Student: The target is a bacterial protein containing a DUF1330 domain, and the binder is a nanobody.

Target sequence: MAAYIIFDVEVTKPEMADDYLKLANESLTPFQSKTIVHGGVVEVLEGDWEPERVVVVEFESMEQARQWYMSPAYTKAKDILRRAASCNVILIEGV

Starting nanobody: QVQLVESGGGLVQAGDSLRLSCAASGLTGYIGLSGWFRQAPGREREFVASITRGRGRTYGTDSVKGRFAISRDNAKNTMYLQMNSLKPEDTAVYYCAADDLSLERYGWDYWGQGTQVTVSS

Predicted structure:
Amino acid sequence: MAAYIIFDVEVTKPEMADDYLKLANESLTPFQSKTIVHGGVVEVLEGDWEPERVVVVEFESMEQARQWYMSPAYTKAKDILRRAASCNVILIEGV
Amino acid sequence: QVQLVESGGGLVQAGDSLRLSCAASGLTGYIGLSGWFRQAPGREREFVASITRGRGRTYGTDSVKGRFAISRDNAKNTMYLQMNSLKPEDTAVYYCAADDLSLERYGWDYWGQGTQVTVSS
Repeated sequence: MAAYIIFDVEVTKPEMADDYLKLANESLTPFQSKTIVHGGVVEVLEGDWEPERVVVVEFESMEQARQWYMSPAYTKAKDILRRAASCNVILIEGV
Repeated sequence: QVQLVESGGGLVQAGDSLRLSCAASGLTGYIGLSGWFRQAPGREREFVASITRGRGRTYGTDSVKGRFAISRDNAKNTMYLQMNSLKPEDTAVYYCAADDLSLERYGWDYWGQGTQVTVSS
């Protein structure tokens, strides 16, 4: 089953966030993944959640998604992201 | 596209207050992080303050903390910079700027033309 990592990214330092993006994209190379949402207009149809920038990355499986998220290469990218933004991140299994 | 237009600049005395406005038009739904920069003559443009799109979290550079406050009115697509206790060192052209959420990169993608603030002693 496919799996999805969904980011809600509140960027405060865009230049550093762009450095993160370069390293994050490089870290995905060994994994079978596809970025299916990267920004774009968010319409809140109901509820209290006010997303910032939404990113959705599709993986082949929950295990592949976890392995990427915990990988040394992505961990380096996360250190930059933490200085440039505040994030909420979830991993969810698809159908 | 998004267009940004600043207003509210002028000549004031040290200790005075001034409020800058940044009106956004066009595809304003794509605006992410918004903020203010300033540039004094002979100096590099410097970050002043920012406000996030959804949660409205604000950040400001150390030299203006406690004196300047950023806010926005989403119904008017307008961002504000309230500048209190102005000093001659605050003299600069002030620019508003915004991030474009639709791009697959992060950056300050839209810029206004600037408004002059002059603080005399």

Where do they meet?

Tutor: The nanobody's CDR loops cover a site made of helix, strands and loops, with both charged and nonpolar side chains. Numbering runs sequentially along each chain, without an antibody scheme. All structures and outcomes here are computed, so each verdict reflects a prediction and no experiment.

Student: We call the best design so far the template. The first candidate has G to L at position 107, in CDR3, where glycine grazes target P14. Does this reduce affinity?

Tutor: Yes, predicted affinity falls, and no reliable pose emerges. Leucine may crowd the site or strain a loop that needs glycine's flexibility.

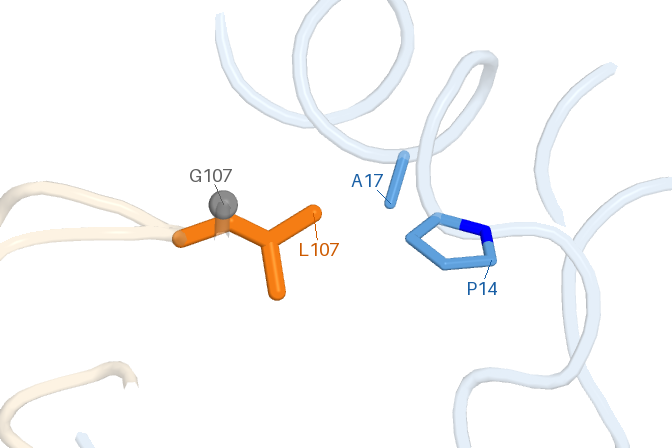
G to L at position 107 near target P14 and A17, with the old side chain gray, the new one orange and target residues blue. Dashes in these pictures mark polar contacts in a single prediction; the description keeps to bonds found in a majority of the models.

Student: Next come R to A at position 53 and Y to G at position 106. Binder R53 has a backbone hydrogen bond with target E52. Y106 lies against target V11, P14, A17, D18, L21 and R53, with a backbone hydrogen bond to D18. What happens to complex formation?

Tutor: It is predicted to be strongly disfavoured, with no dependable pose. Losing the ring's broad contact is a plausible cause, though the replacements are not separated.

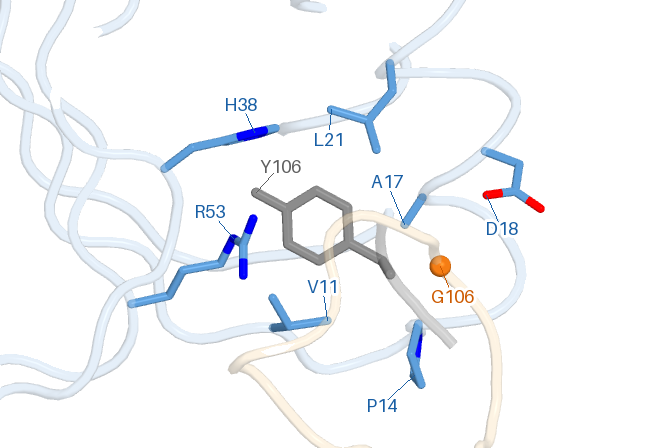
Y to G at position 106, with target V11, P14, A17, D18 and L21.

Student: Does Y to R at position 106, alone, push affinity up or down?

Tutor: Far down in the prediction, again without a credible pose. A flexible, charged chain probably suits this largely nonpolar patch poorly, especially beside target R53.

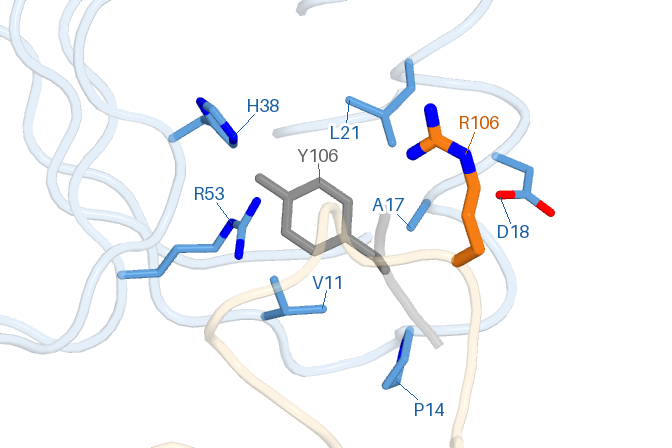
Y to R at position 106, with target P14, L21 and R53.

Student: In CDR2, Y59 has no lasting target contact. Is binding preserved, improved or reduced by Y to E at position 59?

Tutor: Improved, as modelled, so E59 enters the template. It rests against target T12. Binder R55 gains a hydrogen bond to the target's E50 backbone, while binder R57 loses its salt bridge with target E10. The benefit may come from the loop settling differently.

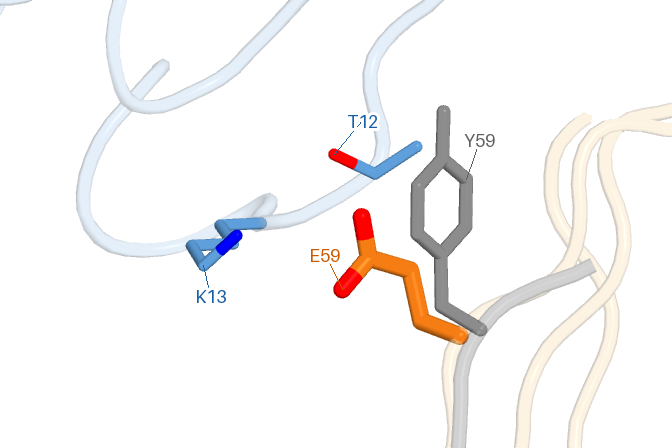
Y to E at position 59, with target T12 and K13.

Student: Take R to F at position 55 with R to D at position 105. R55 forms salt bridges with target D8 and E10, while R105 only brushes target D18, L21 and R53. Is affinity gained or lost?

Tutor: Much predicted affinity is lost, and the pose becomes uncertain. Phenylalanine cannot pair with those acids, which is a likely reason, although D105 may contribute.

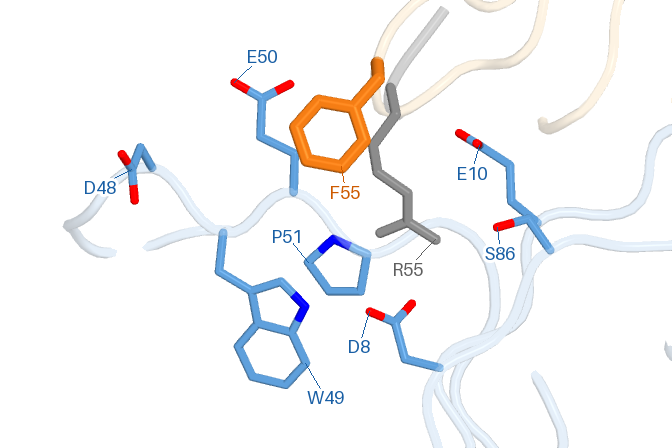
R to F at position 55, with target D8, E10 and E50.

Student: Binder T52 packs against and hydrogen bonds to target E10, and E59 touches target T12. Is T to H at position 52 with E to T at position 59 an upgrade or a downgrade?

Tutor: A large predicted downgrade, with no convincing pose. Histidine may fit badly where threonine sits, but E59 disappears too, so the cause is unresolved.

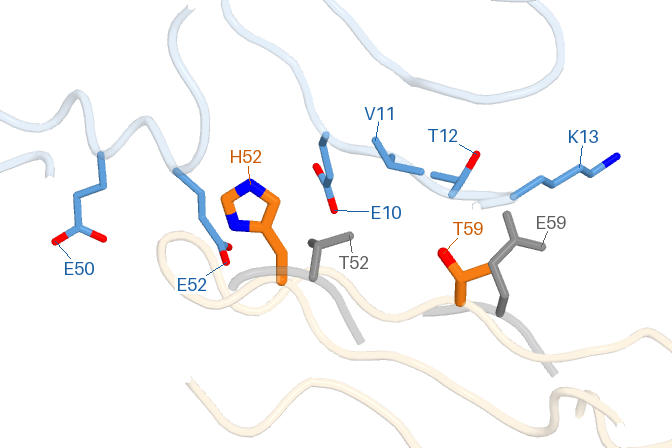
T to H at position 52 and E to T at position 59, with target E10 and T12.

Student: Do D to E at position 100 and Y to L at position 106 reduce affinity? D100 skims target R53, and Y106 spans the helical patch.

Tutor: Yes, the prediction is weaker. E100 gains a backbone hydrogen bond to target R53 as binder L103 loses one. L106 keeps contact with target A17, D18 and L21 but misses V11, P14 and R53, suggesting it covers too little.

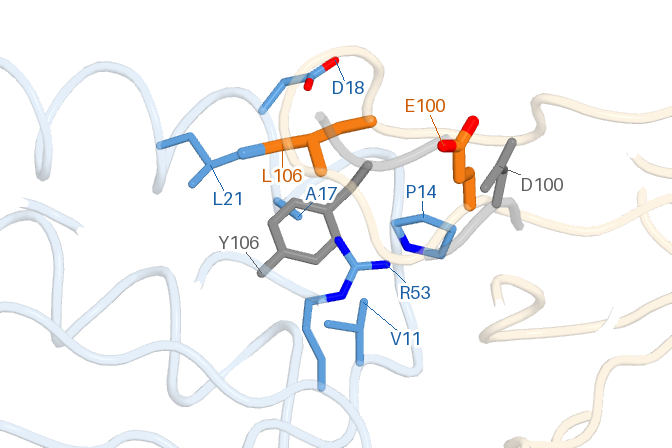
Y to L at position 106 and D to E at position 100, with target A17, D18, L21 and R53.

Student: How does Y to H at position 106, on that same patch, affect complex formation?

Tutor: It is predicted to be disfavoured. Histidine retains most of tyrosine's contacts but packs less against target D18, and binder D99 loses its salt bridge with target R53. The smaller, more polar ring probably fills the site less well.

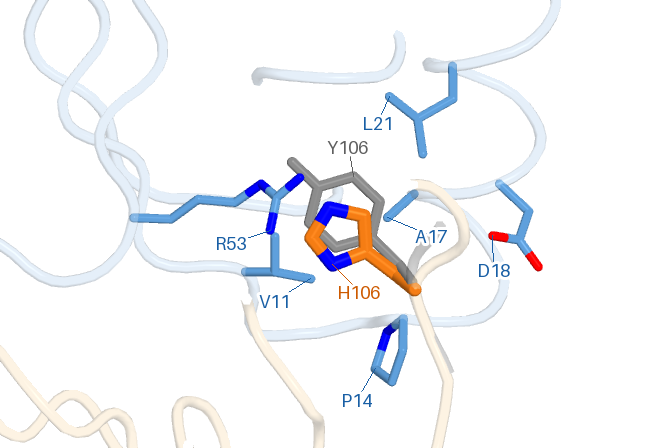
Y to H at position 106, with target V11, P14, D18 and L21.

Student: In CDR1, L33 leans on target T12 and P14, while CDR3's R105 has only glancing contacts. Do L to S at position 33 and R to Y at position 105 move affinity up or down?

Tutor: Down, by prediction. S33 hydrogen bonds to the target's V11 backbone, and Y105 remains peripheral. The new bond may not repay the lost nonpolar packing, though neither replacement is isolated.

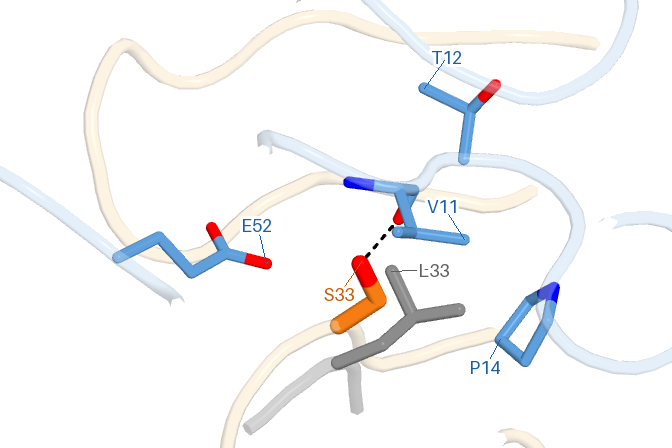
L to S at position 33, with target V11, T12 and P14.

Student: Binder G54 has a backbone hydrogen bond with target E52, and E104 touches target H38. How does binding fare with G to N at position 54 and E to Y at position 104?

Tutor: It is predicted to improve, and both join the template. N54 keeps that bond and adds one to the target's P51 backbone. Y104 packs against target L21 and H38 and hydrogen bonds to N25, while binder W108 bonds to target E15. Either replacement could be responsible.

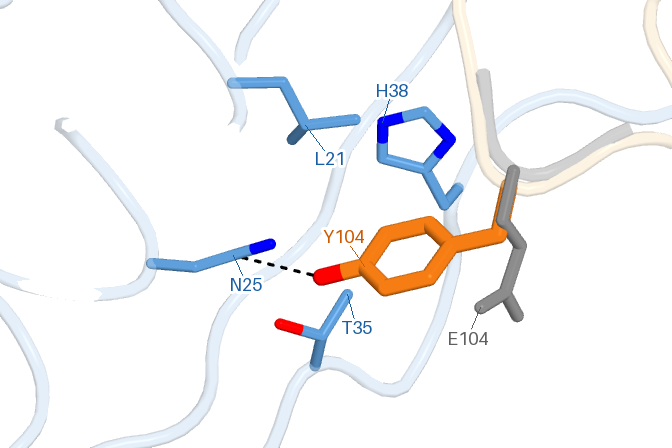
E to Y at position 104, with target L21, N25 and H38.

Student: Does T to I at position 52 gain or lose affinity, given threonine's hydrogen bond to target E10?

Tutor: It loses heavily in the model. Isoleucine contacts target E10 and E52 but offers no hydroxyl. This acidic spot seems to prefer a small hydrogen bond donor, which also fits the histidine result.

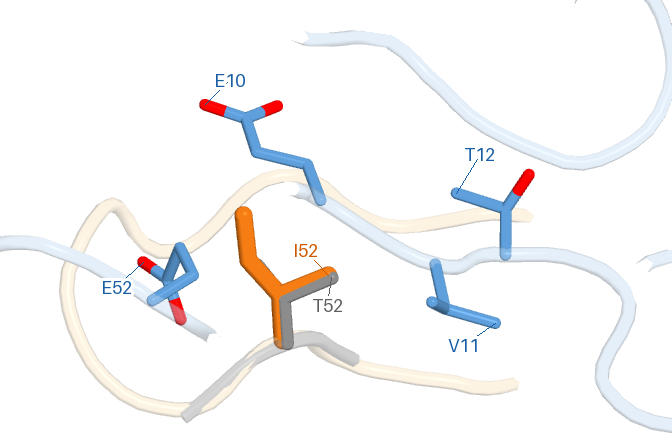
T to I at position 52, with target E10 and E52.

Student: In CDR1, Y30 rests on target V41. Is Y to W at position 30 an upgrade or a downgrade?

Tutor: Neither; it is a predicted sideways move, and the template stays. Tryptophan reaches target G40 as well as V41, but the extra bulk apparently adds little.

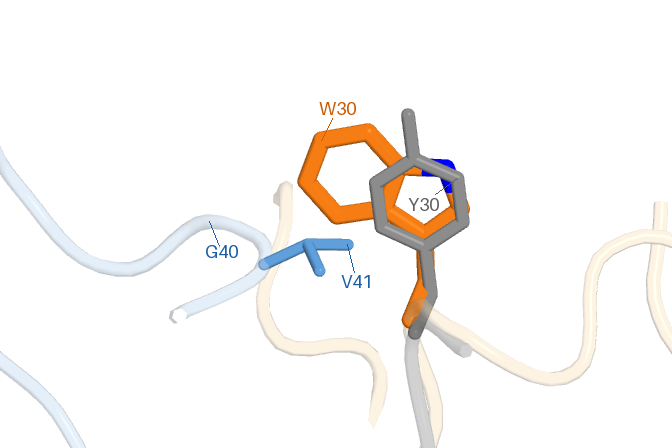
Y to W at position 30, with target G40 and V41.

Student: Do R to H at position 55 and Y to T at position 104 reduce affinity? R55 pairs with target D8 and E10, and Y104 reaches target L21, H38 and N25.

Tutor: Yes, computed affinity drops. H55 hydrogen bonds to E10 without either salt bridge, and T104 keeps H38 but loses L21 and N25. Shorter reach at either position could explain it.

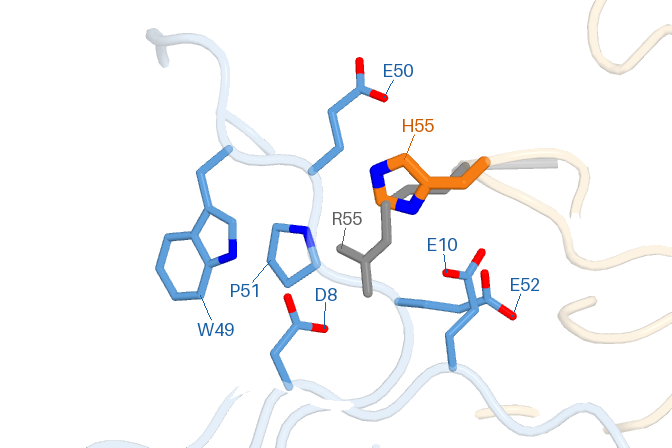
R to H at position 55, with target D8 and E10.

Student: Y30 touches target V41, and D99 forms a salt bridge with target R53. What do Y to L at position 30 and D to E at position 99 do to complex formation?

Tutor: It is predicted to be favoured, so both are carried forward. L30 and E99 keep the same partners, and binder N54 now packs against target E50. These contacts do not clearly explain the gain or assign credit.

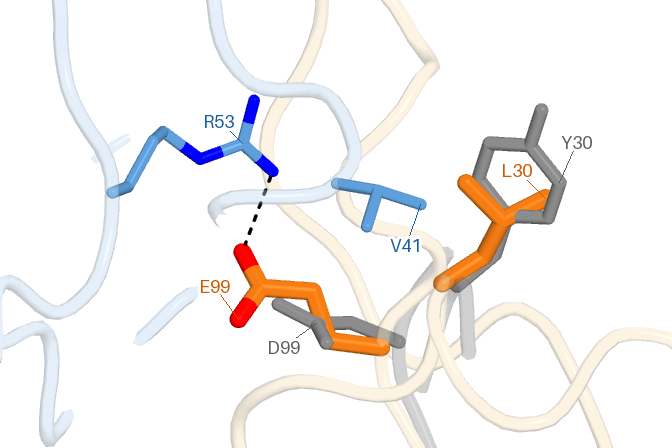
Y to L at position 30 and D to E at position 99, with target V41 and R53.

Student: Consider R to I at position 55 with L to P at position 101. R55 holds those acids, while L101 touches target R53 and shares a backbone hydrogen bond with target G40. Does affinity go up or down?

Tutor: Sharply down, as predicted. I55 makes only faint contact. P101 packs against target G39 and R53 but loses the G40 bond, possibly because proline has no backbone NH. Both losses may matter.

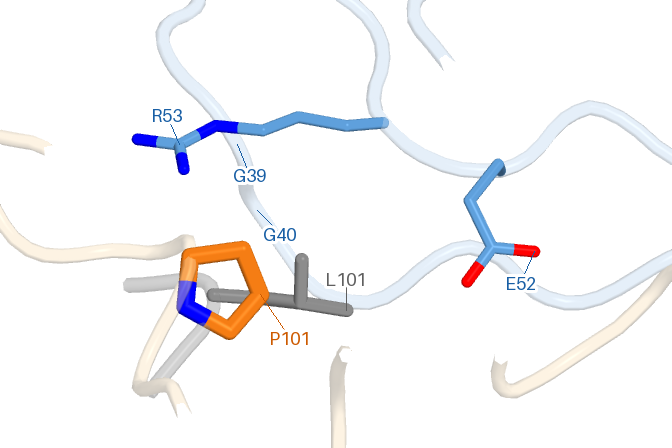
L to P at position 101, with target G39, G40 and R53.

Student: Is binding preserved, improved or reduced by Y to G at position 104, where the ring meets target L21, H38 and N25?

Tutor: Reduced, in the prediction. Glycine scarcely reaches L21 or H38 and loses the N25 bond. This lone replacement suggests that the tyrosine itself contributes.

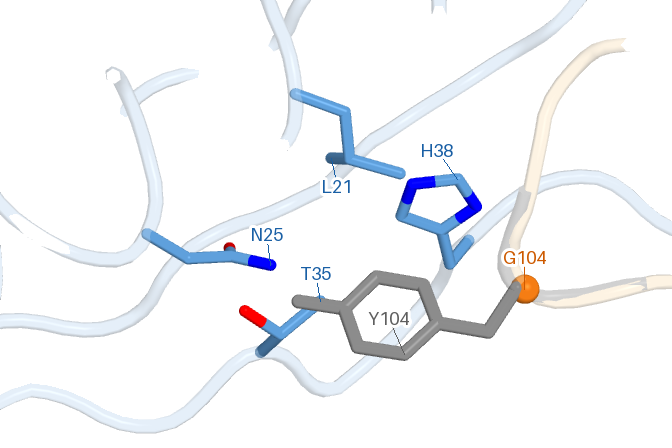
Y to G at position 104, with target L21, N25 and H38.

Student: Which design is best overall?

Tutor: The template carrying L30, N54, E59, E99 and Y104. Its predicted binding is far better than the start's, though confidence in the interface is only moderate.

Final nanobody: QVQLVESGGGLVQAGDSLRLSCAASGLTGLIGLSGWFRQAPGREREFVASITRNRGRTEGTDSVKGRFAISRDNAKNTMYLQMNSLKPEDTAVYYCAAEDLSLYRYGWDYWGQGTQVTVSS

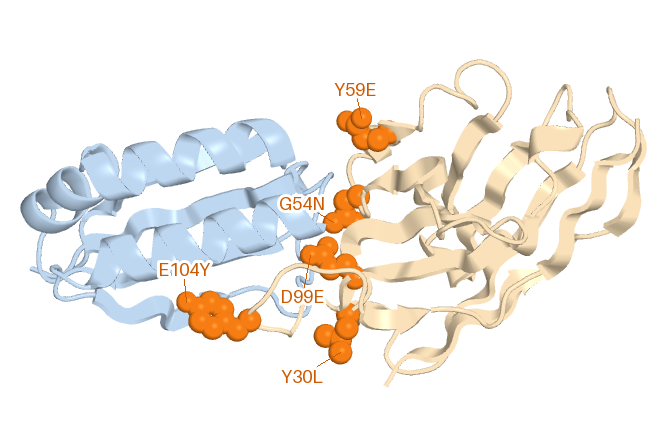
The final complex, with the target pale blue, the binder pale orange and side chains that differ from the start as orange spheres.

Student: So what does this target want from a binder?

Tutor: The predictions favor tyrosine at binder position 106, covering the target from V11 to L21, and another at 104, reaching target L21, H38 and N25. Target E10 suits a small donor, binder T52. Binder R55 pairs with target D8 and E10, and an acid at 99 with target R53, though their contributions are not isolated. The favored design also keeps L101's backbone bond to target G40, leucine at 33, asparagine at 54 and glutamate at 59, while position 30 seems tolerant.

The predictions argue against shrinking either tyrosine, putting arginine at 106, or adding bulk at 52 or 107. Paired replacements also caution against removing R55's charge or placing proline at 101.